# Antibody mutations against a Serratia fimbrial protein

The target is a fimbrial protein from Serratia marcescens.

Target sequence: MYAQWRQYIEVYLGTYPTSAFPTVGSKSASKAFQISLEKCDAGDYSLRFDGNTVAGNPDLLSVSNVGGTGAAATGVGIEITDNNGKPFAIGDGSNINDDVAKVTIAADGKATFNLQARYRSFDSNVTAGLANATSPFTIEYK

Starting antibody Fv, with heavy and light chains each numbered sequentially: VH: EVQLQESGPGLVKPSQSLSLTCTVTGYSITSYSMWNWLRQLPGNKLEWMGYISYKEFINYNPSLKRRISITRDTSKNQFFLQLNSVTTEDTATYYCARESGKDGFGLAYWGQGTSVTVSS VL: DIQMTQTTSSLSASLGDRVTISCRASQDVKKAVNWYQQKPDGTVKLLIYYSYNLHSGVPSRFSGSGSGTDYSLTISNLDQDDIATYFCQQVGPRTSTFGGGTKLEIK

Predicted structure:
Amino acid sequence: MYAQWRQYIEVYLGTYPTSAFPTVGSKSASKAFQISLEKCDAGDYSLRFDGNTVAGNPDLLSVSNVGGTGAAATGVGIEITDNNGKPFAIGDGSNINDDVAKVTIAADGKATFNLQARYRSFDSNVTAGLANATSPFTIEYK
Amino acid sequence: EVQLQESGPGLVKPSQSLSLTCTVTGYSITSYSMWNWLRQLPGNKLEWMGYISYKEFINYNPSLKRRISITRDTSKNQFFLQLNSVTTEDTATYYCARESGKDGFGLAYWGQGTSVTVSS
Amino acid sequence: DIQMTQTTSSLSASLGDRVTISCRASQDVKKAVNWYQQKPDGTVKLLIYYSYNLHSGVPSRFSGSGSGTDYSLTISNLDQDDIATYFCQQVGPRTSTFGGGTKLEIK
């Protein structure tokens, strides 16, 4: 029975000058990533993201200088999206939001969530710095 | 506000079974989490024993897999440890703990621990 | 099968000092390492998860670092409350393994 396990994923978004974010809502290029399920029972699975969000921006992860030295960037956050660039809401870990990715696992016990991540500005005055974030994710069998 | 509390006999005879209860308050054991048992053997040796998930998926430490059983009772919001065929080497402090991916699969909430001695 | 080794079992330091506690994995654990504080009364707290991330409510004078097989916990500006034993934990997909612990004493 392999329906529940732990997985860590690192996604490298690259480096961008502050001039790439001239107005509120400016976005970096997206980076694709995958979350893979293996050795799972057949059925329907959902994926949700949790984390610290930018105030008033429920789909925008707060960035920090974690894993490095120097100041964190300000005025930008990180979006996690589906393949079409539609952002997922980021939960606080206490309630399940219905804004989830879904897959169905057949008899082979495998599936893949295909996802993207990018920077998005929320302030017209973006400052340079480290822009790292962490988003726990939960896979739930329904 | 999540609290975990271990309970059970402090003394068990060799060859018998050790049974412990973890009572959880402030959070439903059917909500997202993995519900873990751990023990601390003499010499400060922490050992992960196993977990039961909020959906009843179970994983055990391979070193214990033939002697251990983890179950739950959702009506009492409790989960249980049973360790069979104990020896004096099972003397330890036993902990229950809550784990989630929100904390990098860290054990963010622990019980106080309960001391169990295996002796004739 | 993954072993976590804390070669320093006991460490003495002074108030205000900066100390580093090391943990070595038997193979690349890809930053899946957590750190715990166990107080003398047996109370256990999560300090750091996924090598770098400070758990909510933990003072910023605690920090984590490392990659591959070598990981460390740094405690700056040591305080009386830091008298404890510190454990690393490797987290695998289905199982986990703890280091042997490092007892910190304030002299």

Every structure here is a computed model, and every binding outcome is a prediction drawn from those models rather than a measurement.

## The CDR3 loops at target Arg6 and Tyr8

Trial 1 changes heavy Glu99 to Asp and light Val91 to Ile, and predicted affinity decreases. In the starting design, Glu99 forms a salt bridge with target Arg6, while Val91 rests against the same arginine. The variant cannot be placed on the target with confidence, so its contacts are unknown. Asp may be too short for the bridge, or Ile too bulky for the space, but this trial cannot say which.

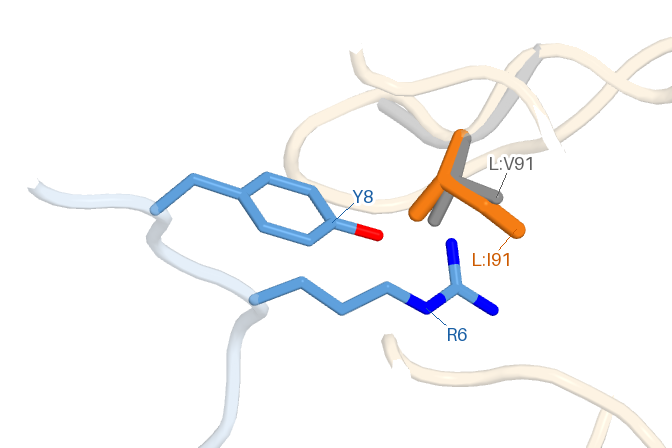
Light Val91 to Ile is superposed near target Arg6 and Tyr8, with the old side chain gray, the new one orange and target residues blue. In every panel, a dashed line is a polar contact in that particular model; a bond that most other predictions lack is treated as absent in the text.

Trial 2 returns to the starting design and mutates heavy Phe105 to Val, which is predicted to weaken binding. The phenyl ring lies against target Arg6 and Tyr8, and no reliable complex emerges without it. An aromatic face suits both neighbors, and Val, though also hydrophobic, is probably too small to cover them.

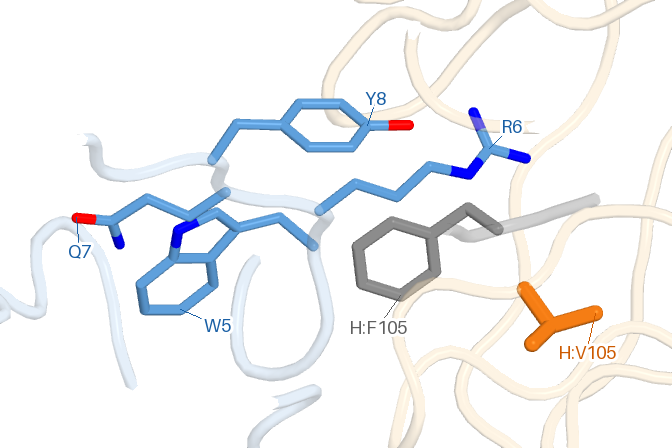
Heavy Phe105 to Val is superposed beside target Trp5, Arg6, Gln7 and Tyr8.

Trial 3 combines heavy Gly104 to Leu with light Pro93 to Tyr, giving a poorer predicted binder. Both original residues use their backbones: Gly104 hydrogen-bonds to target Tyr8, and Pro93 to the backbone of target Arg6. The variant's placement is uncertain. Glycine and proline strongly influence loop shape, so either replacement could move these bonds out of line.

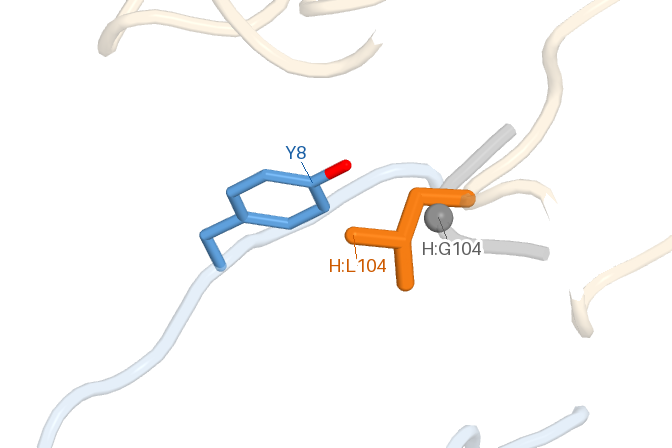
Heavy Gly104 to Leu is shown with target Tyr8.

In trial 4, heavy Glu99 to Phe is expected to reduce affinity. Phe cannot form the salt bridge with target Arg6, and the model finds no convincing arrangement for it. Since this mutation stands alone, it suggests that Arg6 needs an acidic partner here, even though an aromatic ring suits it at heavy position 105. The starting design remains the best design so far.

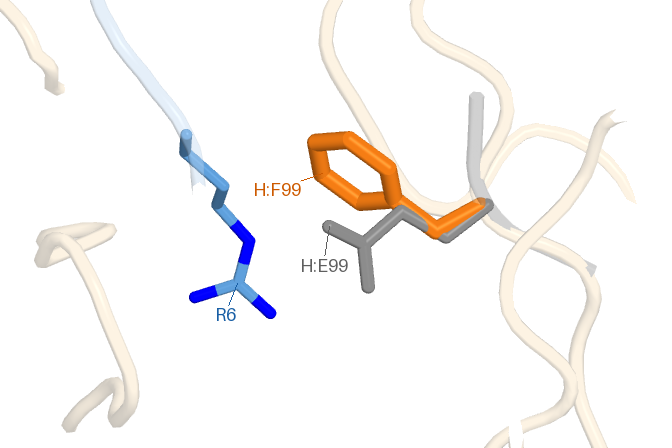
Heavy Glu99 to Phe is superposed next to target Arg6.

## Heavy CDR1 and light CDR2

Trial 5 changes heavy Tyr32 to Arg and light His55 to Arg, and the pair is predicted to strengthen binding. In CDR1, Tyr32 simply leans on target Thr138. Arg32 keeps that contact, forms a salt bridge with target Asp50 and hydrogen-bonds to the backbone of target Ser94. It also lies against target Arg48, bringing like charges close, a cost that the neighboring aspartate may offset.

Light position 55 makes no lasting contact with the target as either His or Arg. Arg32 is therefore the likelier source of the gain, although neither mutation is tested alone. Both are carried forward in the new best design so far.

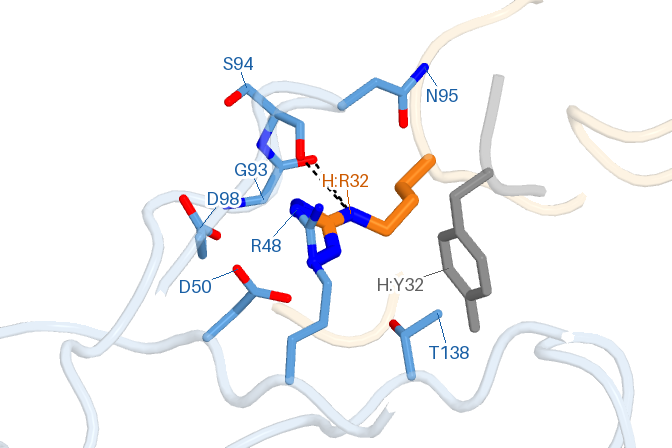
Heavy Tyr32 to Arg is shown among target residues including Arg48, Asp50, Ser94 and Thr138.

## Along the target's N-terminal strand

Trial 6 pairs heavy Phe57 to Ala with light Thr95 to Arg, and predicted affinity decreases sharply. Phe57, in CDR2, covers target Gln4, while the backbone of Thr95, in CDR3, hydrogen-bonds to target Arg6. The mutated antibody has no well-defined position on the target. Ala removes a broad packing surface and Arg adds positive charge near Arg6, so either could be responsible.

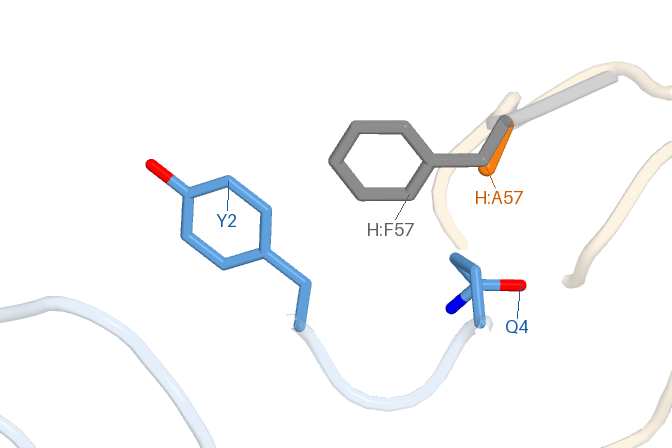
Heavy Phe57 to Ala is superposed near target Tyr2 and Gln4.

Trial 7, light Gly92 to Leu with light Thr95 to Val, yields a much poorer predicted binder. Both original residues hydrogen-bond to target Arg6 through their backbones, and the variant gives no trustworthy complex. A backbone contact can still depend on the side chain: Leu may crowd the CDR3 loop, while Val lacks a hydroxyl that may help shape it. The two effects cannot be separated.

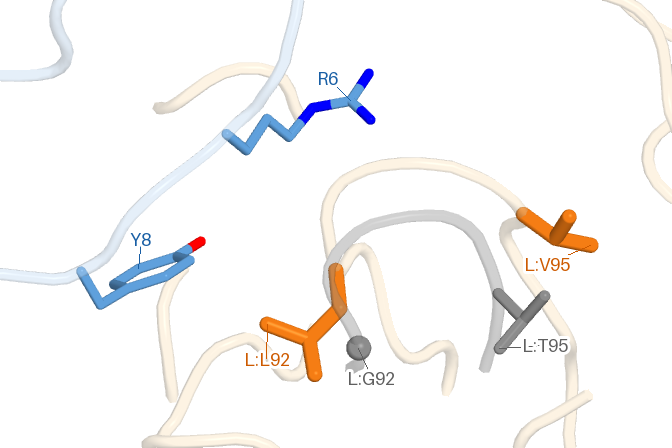
Light Gly92 to Leu and light Thr95 to Val are shown with target Arg6 and Tyr8.

Trial 8 makes two conservative mutations, heavy Tyr51 to Phe and heavy Glu99 to Gln, which together are expected to reduce affinity greatly. Tyr51 only grazes target Gln4 and Arg6, whereas Glu99 holds the salt bridge to Arg6. How the variant would sit is unresolved. Gln keeps the length of Glu but loses its charge, which fits the earlier results at this position, though the missing Tyr51 hydroxyl may also matter.

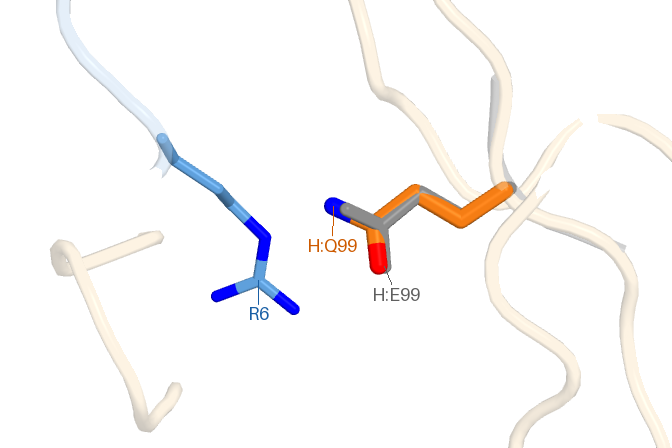
Heavy Glu99 to Gln is superposed beside target Arg6.

In trial 9, heavy Asn59 to Ile and light Tyr50 to Arg are predicted to weaken binding substantially. Asn59 just brushes target Gln4, and Tyr50, in light CDR2, lies against target Tyr8 and Glu10. Arg might seem a natural partner for Glu10, yet no dependable binding arrangement appears. Losing the ring beside Tyr8 is one plausible cause, and losing a polar group beside Gln4 is another.

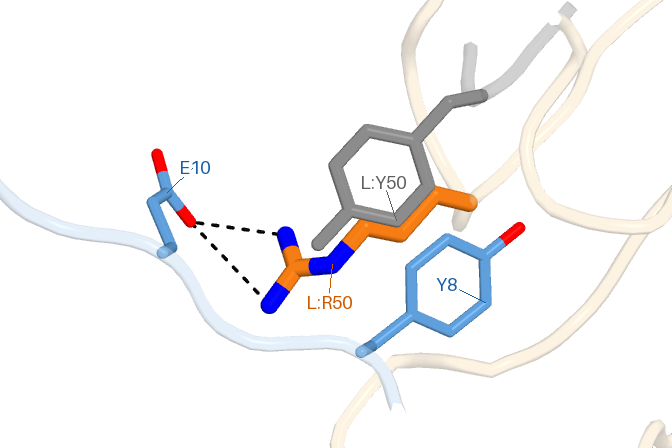
Light Tyr50 to Arg is shown with target Tyr8 and Glu10.

Trial 10 mutates heavy Phe105 to Lys, and predicted affinity decreases steeply. The ring's contacts with target Arg6 and Tyr8 give way to a complex too uncertain to interpret. Lys has the reach that Val lacks, but brings a positive charge toward Arg6. Neither replacement offers a flat aromatic face, which is probably what this site favors.

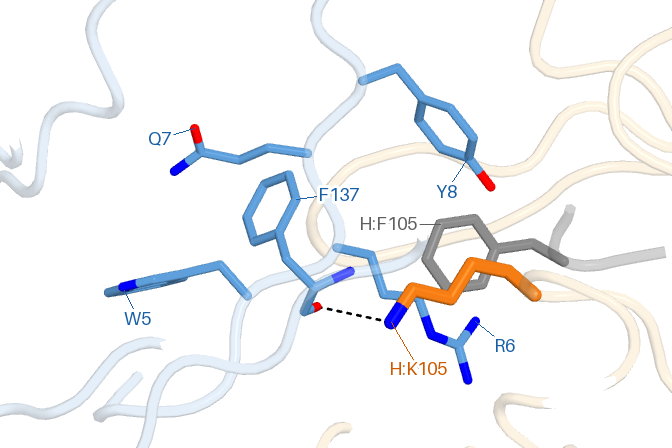
Heavy Phe105 to Lys is shown among target Trp5, Arg6, Gln7, Tyr8 and Phe137.

With heavy Gly104 to Arg, trial 11 produces a far poorer predicted binder. The glycine backbone hydrogen-bonds to target Tyr8, and the Arg variant finds no secure placement. This single mutation supports what the Leu variant only suggests: a large side chain here probably lacks room or bends heavy CDR3 unfavorably.

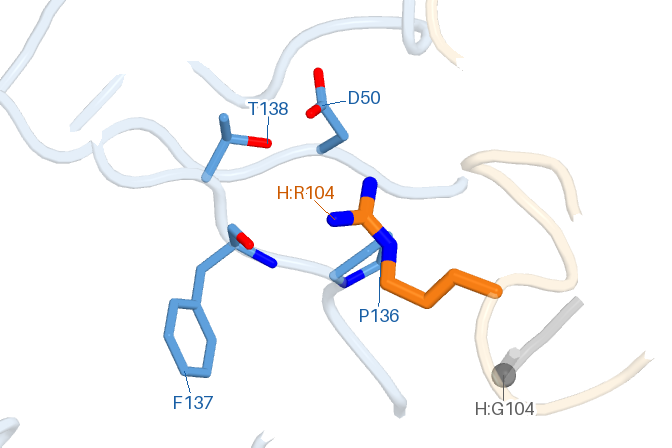
Heavy Gly104 to Arg is superposed near target Asp50, Pro136, Phe137 and Thr138.

Trial 12 changes heavy Met34 to Tyr and is expected to reduce affinity considerably. Met34, in CDR1, makes only glancing contact with target Gln4, and the variant cannot be modeled in place with confidence. So slight a contact does not explain the loss, although a rigid ring might disturb neighboring antibody residues. The trial 5 design remains the best design so far.

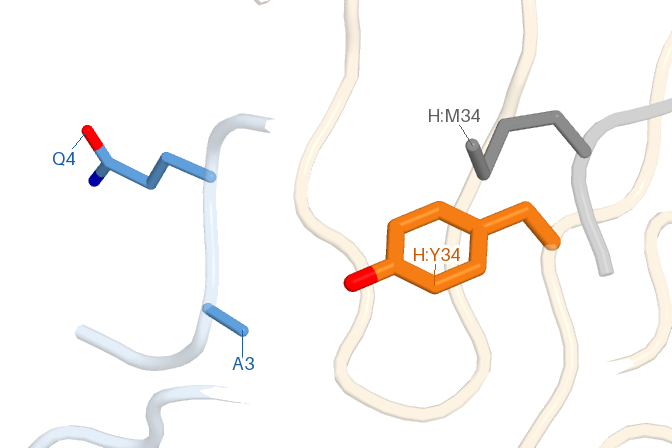
Heavy Met34 to Tyr is shown with target Ala3 and Gln4.

## Around target Trp5, Tyr8 and the chain ends

Trial 13 mutates light Arg94 to Met, and predicted affinity increases greatly. Both side chains lie against target Trp5. Met offers the indole ring a flexible, nonpolar partner and removes a positive charge from the loop that holds target Arg6, which may be why it suits the site.

Contacts also shift elsewhere. Heavy Tyr27 gains a hydrogen bond to the backbone of target Gly93. Heavy Arg32 leaves target Thr138, meets target Gly91 and hydrogen-bonds to the backbone of target Phe49, while light Tyr52 loses contact with target Gly67. The antibody seems to settle differently, so the Trp5 contact alone may not explain the gain. Met94 is carried forward in the new best design so far.

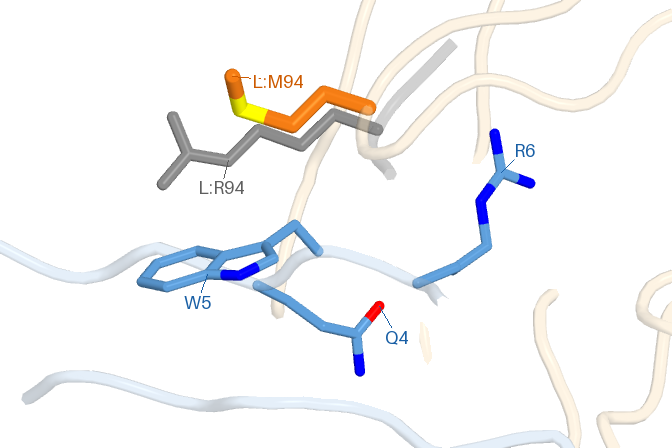
Light Arg94 to Met is shown in superposed designs beside target Gln4, Trp5 and Arg6.

Trial 14 tries heavy Gly104 to Arg again, now with light Met94 present, and it is predicted to weaken binding severely. Gly104 still makes its backbone hydrogen bond to target Tyr8, and the Arg variant again lacks a credible complex. The preference for glycine thus holds in both backgrounds.

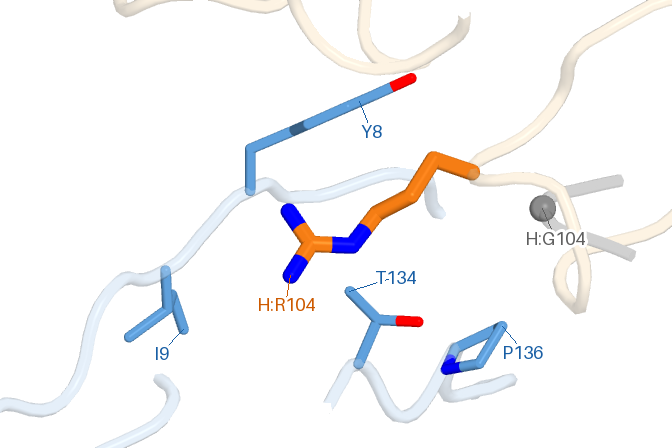
Heavy Gly104 to Arg is shown with target Tyr8, Ile9, Thr134 and Pro136.

In trial 15, heavy Phe57 to Ser makes a much poorer predicted binder. Phe57 now spans both ends of the target chain, touching Tyr2, Ala3 and Gln4 as well as Glu140 and Lys142. With Ser, the antibody's position becomes uncertain. A small side chain probably cannot cover this patch, a reading that also fits the Ala variant of trial 6.

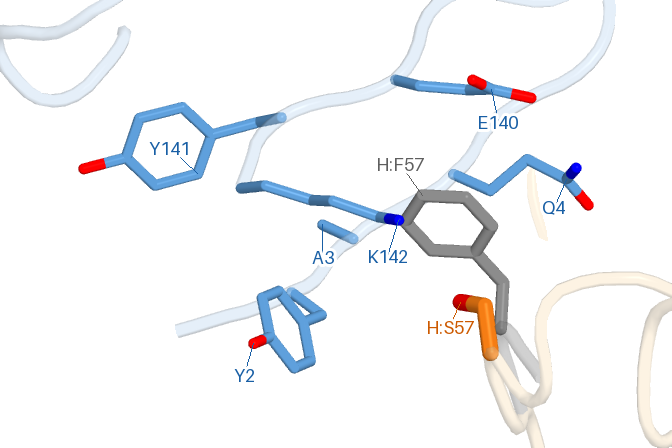
Heavy Phe57 to Ser is superposed near target Tyr2, Ala3, Gln4, Glu140 and Lys142.

## The interface as a whole

The best design overall comes from trial 13 and carries heavy Tyr32 to Arg, light His55 to Arg and light Arg94 to Met. It is a far better predicted binder than the starting design, though its modeled interface is only moderately confident.

Final sequence: VH: EVQLQESGPGLVKPSQSLSLTCTVTGYSITSRSMWNWLRQLPGNKLEWMGYISYKEFINYNPSLKRRISITRDTSKNQFFLQLNSVTTEDTATYYCARESGKDGFGLAYWGQGTSVTVSS VL: DIQMTQTTSSLSASLGDRVTISCRASQDVKKAVNWYQQKPDGTVKLLIYYSYNLRSGVPSRFSGSGSGTDYSLTISNLDQDDIATYFCQQVGPMTSTFGGGTKLEIK

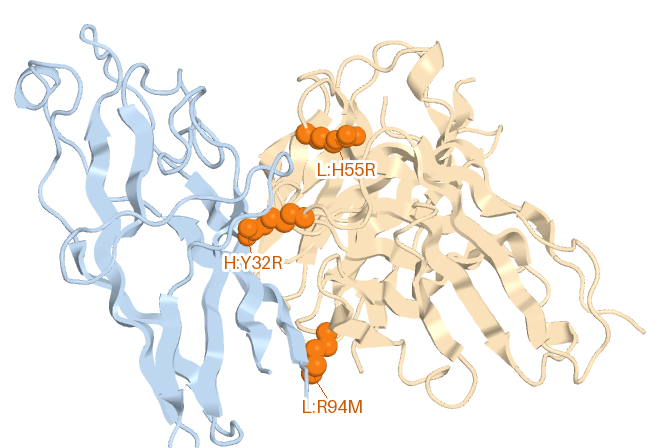
The whole final complex is shown with the target pale blue, the antibody pale orange and side chains that differ from the start as orange spheres.

The predictions favor a binder built around the target's N-terminal strand, especially Arg6 and Tyr8. Arg6 takes a glutamate at heavy 99, an aromatic ring at heavy 105 and backbone hydrogen bonds from light Gly92, Pro93 and Thr95. Tyr8 shares the heavy Phe105 ring, lies against light Tyr50 and favors glycine at heavy 104.

Around this core, the models prefer uncharged Met at light 94 against target Trp5 and a broad ring at heavy 57 across the target's chain ends. Arg at heavy 32 appears well matched to target Asp50, though its benefit is seen only together with light Arg55.

The predictions argue against removing the acid at heavy 99, replacing the rings at heavy 57 and 105 with small or charged side chains, and adding bulk at heavy 34 or 104. They also favor leaving the backbone-bonding residues of light CDR3 intact, although that evidence comes only from paired mutations.